# A helical minibinder against a tetratricopeptide repeat protein

The target was a tetratricopeptide repeat protein from Gammaproteobacteria, or possibly one domain of it. The site spanned several helices and adjoining loops, where acidic side chains lay among tyrosines and small nonpolar patches.

Target sequence: MKIKPDDCEALTYKADAVLEINEPQWAANLCQQALELDPDNGHAFYQLACAYTALQQYEEALSYLSNAIAKSDSYRDEATKDDALKALRTHPSFEEMIKNTLEDL

The binder, an 87-residue miniprotein, faced this surface mainly with its second and fourth helices.

Starting binder sequence: SLRERYLKEFKKLYELAIKYAKEAKEKGLSVEEVAFAQAYAVYFGFKYDIDPDDVEEFLERIAEVNPDMKRFSERMRRRLYILREER

Co-folded model of the target and the binder:
Amino acid sequence: MKIKPDDCEALTYKADAVLEINEPQWAANLCQQALELDPDNGHAFYQLACAYTALQQYEEALSYLSNAIAKSDSYRDEATKDDALKALRTHPSFEEMIKNTLEDL
Amino acid sequence: SLRERYLKEFKKLYELAIKYAKEAKEKGLSVEEVAFAQAYAVYFGFKYDIDPDDVEEFLERIAEVNPDMKRFSERMRRRLYILREER
């Protein structure tokens, strides 16, 4: 399988697999590269939220999740189901952030 | 065409990933290549208009062969639907 390193979307889907093998810093690096190519990439923001949750950096994870929902509202519902964000859902600010984030026009 | 090339690569990916998922379950090996194959199938299957039913079948087959991959297959299936909603 060949995934080009400068394909923004390929980088973000590689991060999905990298999170599954418990390499969250690698996943975060991939997603930061993706955001350099496309600063509005909702999937990259979502994967950063997952990566920072695994790194136990919950305030950063909440910020990235808010950005992901702003870019694509589909991530609002996904955040309530995704096991990658289980620890984040127990954070005191989670429910308010989910409720108050507005999708970009 | 890129679509025809991807269709050939998808068929090869399917066969290899099933084989690796079986070996990983039997031998306690890393599932890294299987996870990459699943993520690739979702993303490039969407990008190149592979029938989403074929992608879902691939994800389900991996979970059947190696149940340790079931949660990741379900997560990737949800990604497939999110991609479709964004288009």

Each variant was made from the current lead, the best design up to that point, and compared with it. Every structure and every statement about binding came from computational prediction, not from measurement.

## The facing surfaces of helices 2 and 4

Mutating binder Ala35 to Asn greatly reduced predicted binding. The alanine, on helix 2, had rested against target Ala17, and the variant could not be placed reliably on the target. A larger, polar amide probably fitted poorly where two methyl groups had met.

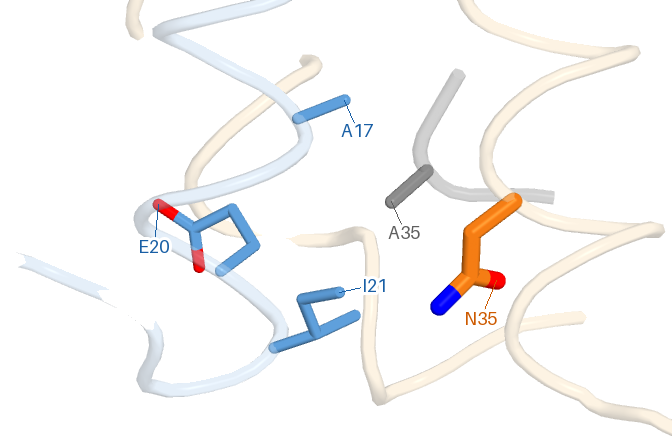
Binder Ala35 to Asn, with the old side chain in gray, the new one in orange, and target Ala17, Glu20 and Ile21 in blue. In every panel, a dashed line is a polar contact in that particular model; only those that persist from model to model count as bonds in the text.

On helix 4, the Arg71 to Ser variant ranked lower than the starting design. Arginine had formed a salt bridge with target Asp83, whereas the serine variant had no dependable binding mode. Serine presumably lacked the reach and charge to engage this acidic surface.

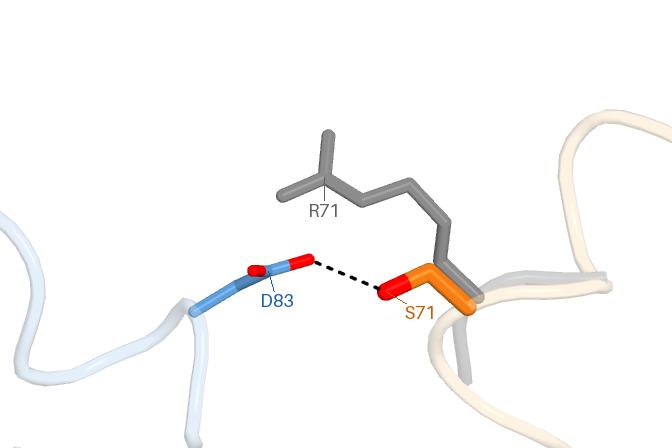
Binder Arg71 to Ser, shown with target Asp83.

Changing binder Tyr43 to Trp weakened predicted binding. The tyrosine, on helix 2, had lain against target Glu9, Ala10 and Tyr13, and tryptophan kept these neighbors while adding Asp7. Other contacts shifted, however, and binder Arg75 lost its hydrogen bond to target Gln47. Accommodating the larger ring may have disturbed the fit elsewhere.

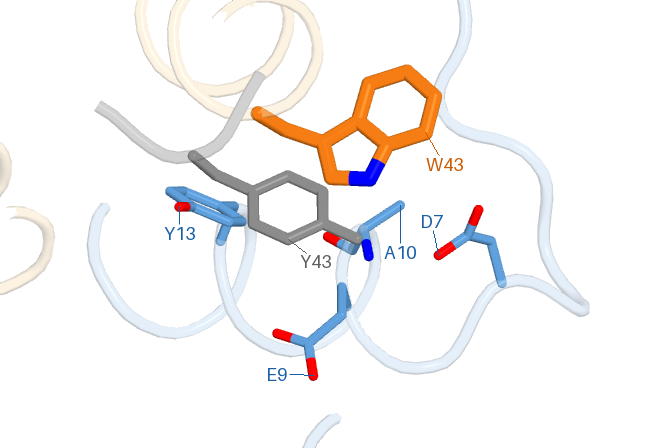
Binder Tyr43 to Trp beside target Asp7, Glu9, Ala10 and Tyr13.

The helix 4 mutation Leu83 to Asn improved predicted binding, and this variant became the current lead. Leucine had packed against target Tyr13, which asparagine only grazed. Meanwhile, binder Phe46 gained contact with target Glu9, and binder Arg79 traded target Tyr46 and Glu78 for Thr12 and Tyr13. The asparagine's own contacts did not explain the gain, which may have come from this rearrangement.

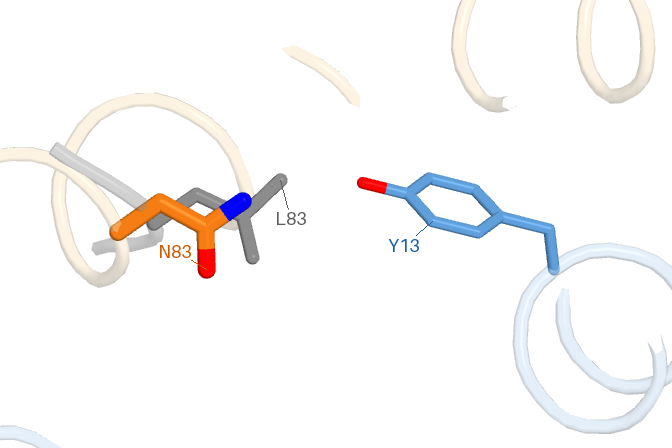
Binder Leu83 to Asn next to target Tyr13.

## Helix 2 beside target Glu9 and Tyr13

With Asn83 carried forward, binder Phe46 to Leu ranked far lower. The phenyl ring had covered target Glu9 and Tyr13, and without it the position of the binder became uncertain. Leucine preserved hydrophobicity, so the loss suggested a need for the breadth or flatness of a ring.

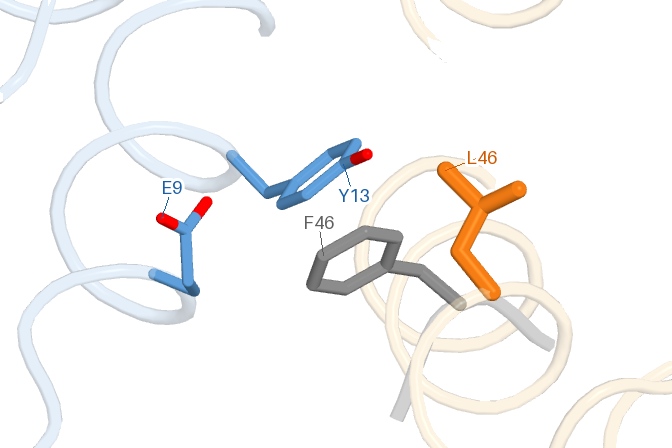
Binder Phe46 to Leu, shown with target Glu9 and Tyr13.

Predicted binding was much weaker after mutation of binder Tyr43 to Arg. In the current lead, the tyrosine hydrogen-bonded to target Asp7 and packed along Asp7, Glu9, Ala10 and Tyr13. Arginine offered a charge complementary to these acids, yet no convincing complex emerged. Charge apparently could not replace the shape of the phenol ring.

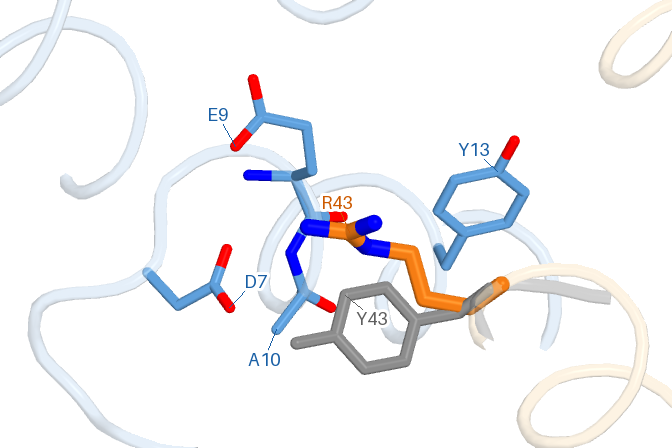
Binder Tyr43 to Arg, laid onto the earlier design's pose, with target Asp7, Glu9, Ala10 and Tyr13.

## Around the target's acids and tyrosines

Binder Arg71 to Leu sharply reduced predicted binding. By this stage the arginine paired with target Glu20 rather than Asp83, and the leucine variant had no trustworthy placement. Since both a small polar residue and a hydrophobic one had fallen short, the long, positively charged side chain seemed to matter.

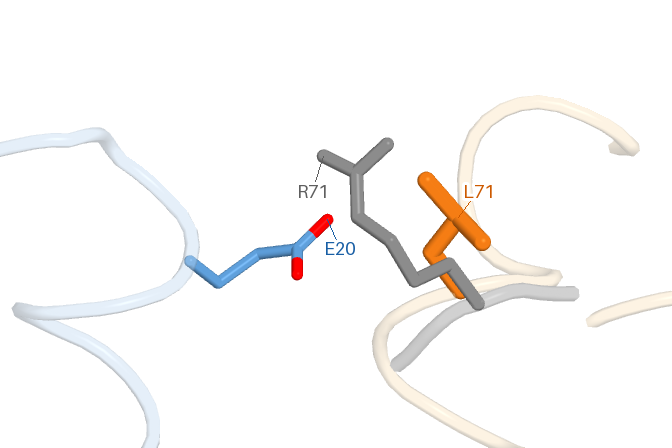
Binder Arg71 to Leu near target Glu20.

Mutating binder Arg79 to Leu made predicted binding much stronger, and Leu79 joined Asn83 in the current lead. The arginine, on helix 4, had formed hydrogen bonds to target Thr12 and His43 and a salt bridge to Asp16. Leucine instead packed against target Tyr46, while binder Asn83 gained hydrogen bonds to target Tyr13 and His43.

A charged group must shed water to enter an interface, and its new bonds do not always repay that cost. Leucine plausibly avoided this penalty while supplying a compact nonpolar partner for the tyrosine ring.

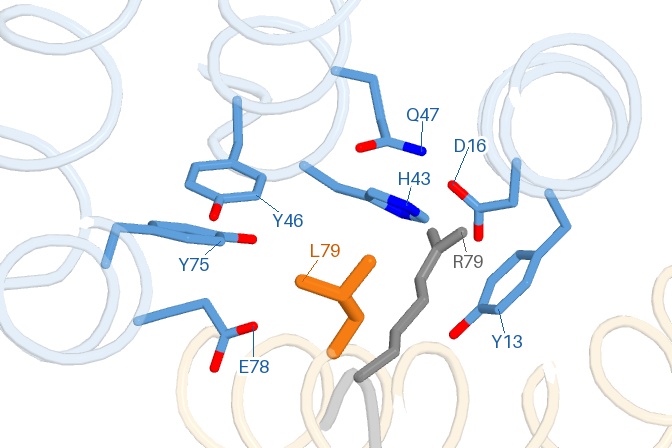
Binder Arg79 to Leu among target Tyr13, Asp16, His43, Tyr46, Gln47, Tyr75 and Glu78.

On helix 2, Phe46 to Asp ranked far below the current lead. Aspartate still touched target Tyr13 and even hydrogen-bonded to it, but placed a negative charge close to target Glu9, where the ring had packed. Repulsion probably compounded the loss of aromatic surface.

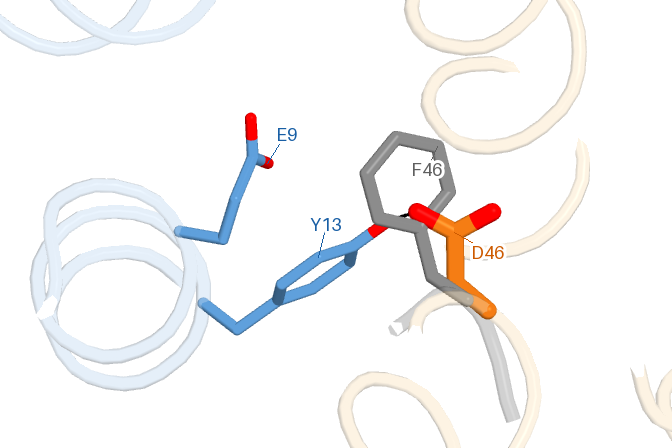
Binder Phe46 to Asp beside target Glu9 and Tyr13.

A large drop in predicted binding followed the mutation of binder Arg75 to Thr. From helix 4, arginine had reached target Gln47 with a hydrogen bond and Asp82 with a salt bridge. The variant's binding geometry was unresolved, but a short, neutral threonine was unlikely to reproduce either interaction.

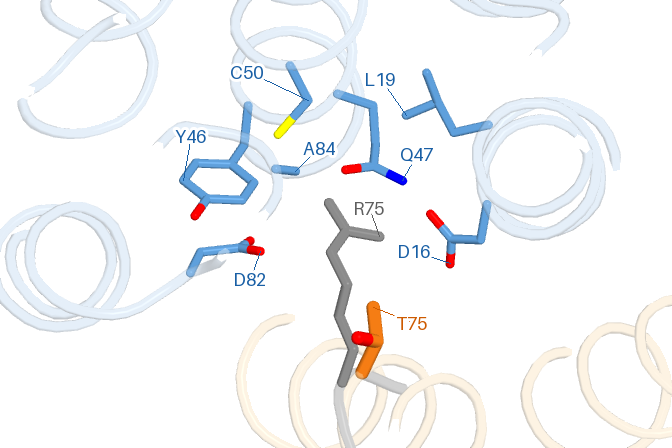
Binder Arg75 to Thr, laid onto the earlier design's pose, with target residues including Asp16, Tyr46, Gln47 and Asp82.

The binder variant Leu80 to Phe ranked higher and became the current lead, retaining Leu79 and Asn83. Leucine had packed against target Tyr13 from helix 4, whereas phenylalanine only brushed it. Binder Met76 regained contact with target Asp16, and binder Asn83 lost hydrogen bonds to target His43 and Tyr75. These changes offered no clear explanation for the improvement.

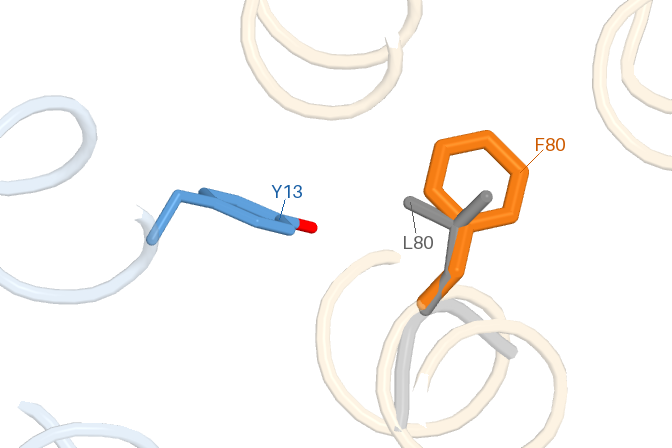
Binder Leu80 to Phe, shown with target Tyr13.

Changing binder Leu79 to Asn reduced predicted binding. Packing against target Tyr46 and Glu78 gave way to hydrogen bonds with target Asp16 and His43, both former partners of the original arginine. Asparagine and arginine had thus each made polar bonds here and each ranked below leucine, supporting the inference that nonpolar packing was worth more at this position.

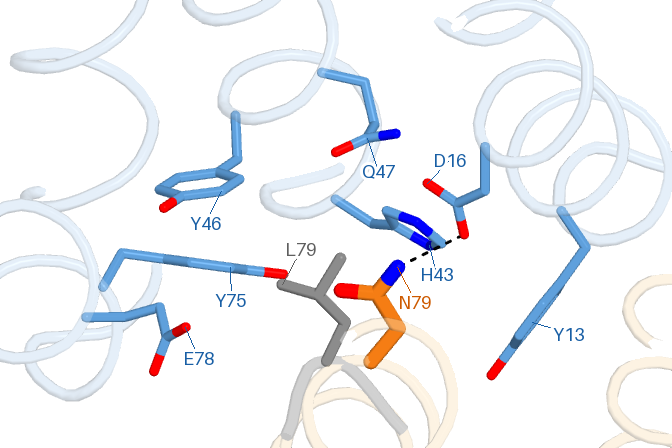
Binder Leu79 to Asn amid target residues including Asp16, His43, Tyr46 and Glu78.

## The patch around target Ile21

Predicted binding was essentially unchanged by binder Glu32 to Tyr, and the mutation was not carried forward. Both side chains leaned on target Ile21 from helix 2. The equivalence of an acid and an aromatic residue suggested that this contact made few chemical demands.

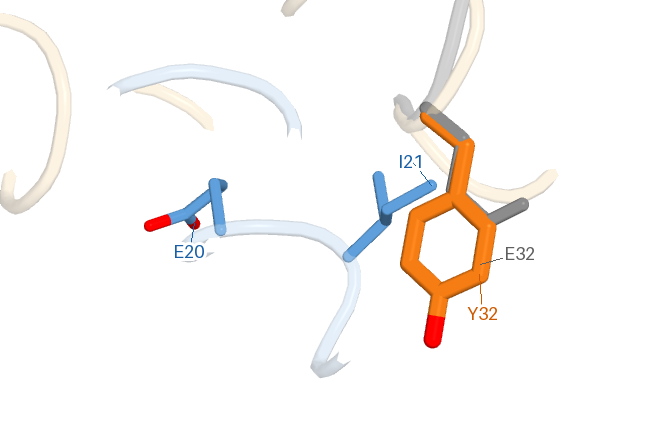
Binder Glu32 to Tyr near target Glu20 and Ile21.

One turn along the same helix, Phe36 to Trp gave weaker predicted binding. Phenylalanine had nestled among target Lys14, Ala17, Val18, Ile21 and Trp26. Tryptophan retained all of them and also reached target Met1, so no lost contact accounted for the result. The bulkier indole may simply have fitted this largely nonpolar patch less comfortably.

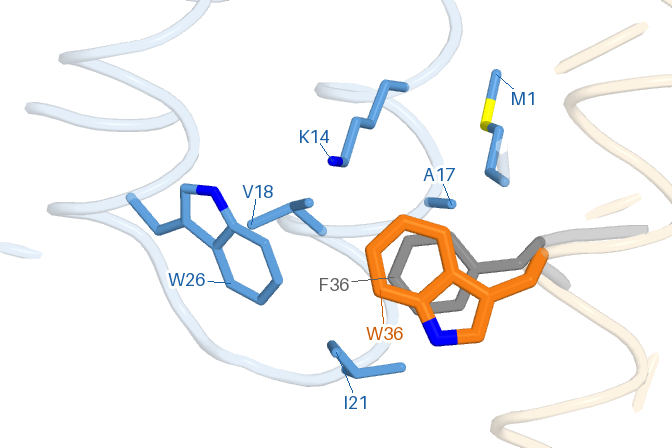
Binder Phe36 to Trp among target Met1, Lys14, Ala17, Val18, Ile21 and Trp26.

## Packing near target Tyr13 and Tyr75

Binder Phe46 to Ile ranked far lower than the current lead. Isoleucine kept contact with target Tyr13 but not Glu9, and across the interface binder Leu79 lost its packing against target Glu78. A short, branched side chain probably could not span the surface that the ring had covered.

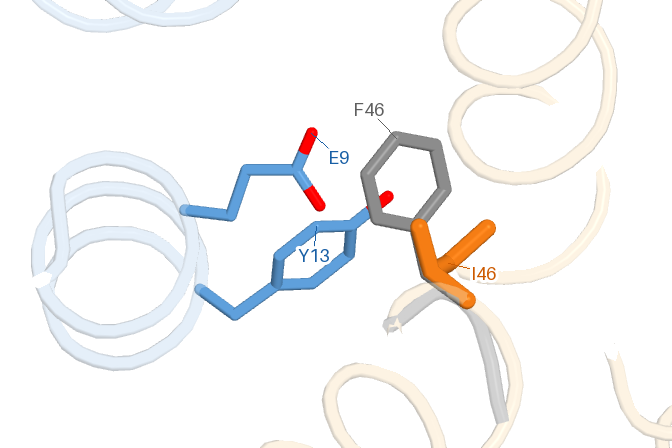
Binder Phe46 to Ile, shown with target Glu9 and Tyr13.

On helix 4, Ile82 to Ser greatly weakened predicted binding. Isoleucine had sat against target Ser74, Tyr75 and Glu78, while serine made only glancing contact with target His43 and Tyr75. Binder Leu79 also parted from target Tyr46, and binder Arg75 switched acidic partners. The nonpolar bulk of isoleucine appeared to help seat this stretch of the helix.

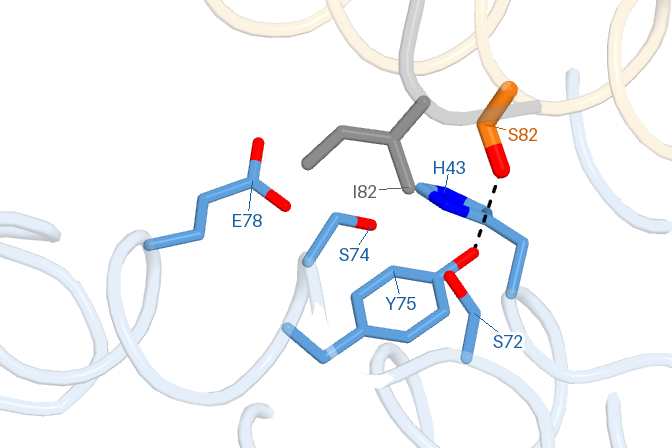
Binder Ile82 to Ser beside target His43, Ser72, Ser74, Tyr75 and Glu78.

When binder Phe46 to Leu was made with Leu79 and Phe80 now present, predicted binding was reduced, though less severely than before. This time the complex could be interpreted, and leucine touched target Tyr13 while missing Glu9, just as isoleucine had. The size of the penalty seemed to depend on the rest of the binder.

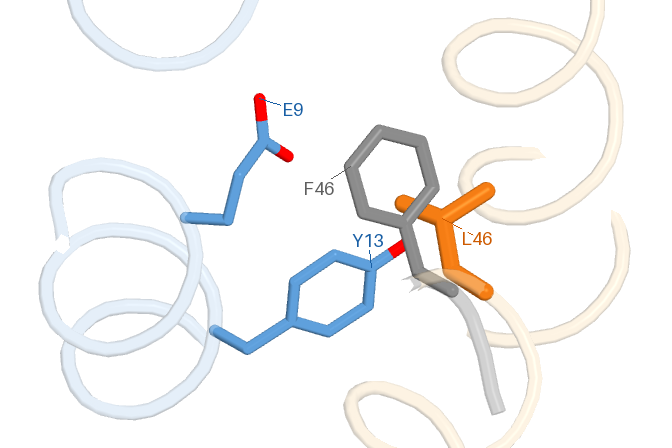
Binder Phe46 to Leu next to target Glu9 and Tyr13.

Mutation of binder Phe46 to Trp left predicted binding about the same, so phenylalanine was retained. Tryptophan preserved packing against both target Glu9 and Tyr13. It was the only replacement tried here that matched phenylalanine, consistent with a need for an aromatic face broad enough to meet both residues.

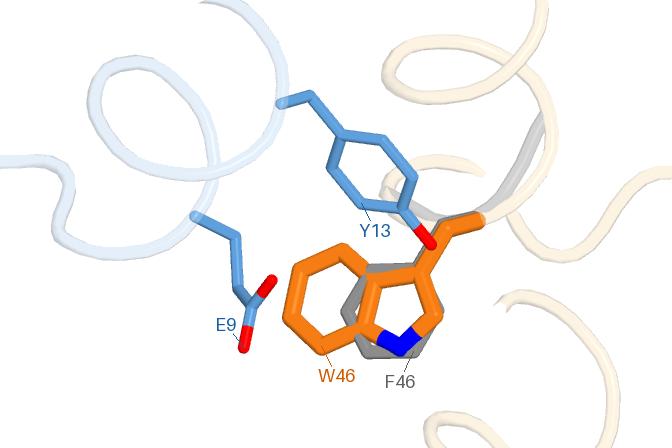
Binder Phe46 to Trp beside target Glu9 and Tyr13.

## The interface as a whole

The best design combined Arg79 to Leu, Leu80 to Phe and Leu83 to Asn, all on helix 4. Its predicted binding was far stronger than that of the starting design, and its interface was modelled with confidence.

Final binder sequence: SLRERYLKEFKKLYELAIKYAKEAKEKGLSVEEVAFAQAYAVYFGFKYDIDPDDVEEFLERIAEVNPDMKRFSERMRRLFYINREER

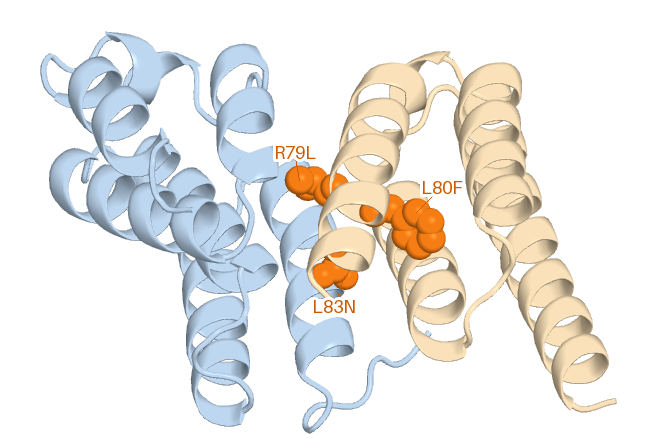
The final complex, with the target in pale blue, the binder in pale orange and the side chains that differ from the start as orange spheres.

On binder helix 2, the predictions favored aromatic rings of particular sizes: Phe36 on the nonpolar patch around target Val18, Tyr43 beside target Asp7 and Ala10, and phenylalanine or tryptophan at binder position 46 across target Glu9 and Tyr13. Binder position 35 did better with a small alanine than with asparagine, while position 32 accepted either glutamate or tyrosine.

On helix 4, they favored Arg71 and Arg75 for pairing with target carboxylates, followed by nonpolar Leu79 and Ile82 against target Tyr46 and Tyr75, respectively. Binder Phe80 and Asn83 were also preferred, for less evident reasons.

The binder changes to avoid, by these predictions, were tryptophan at 36 or 43, a nonaromatic residue at 43 or 46, loss of arginine at 71 or 75, and a polar side chain at 79 or 82. Acidic as the target was, its modelled interface rewarded positive charge only at particular positions, and elsewhere generally favored well-fitted packing over additional polar bonds.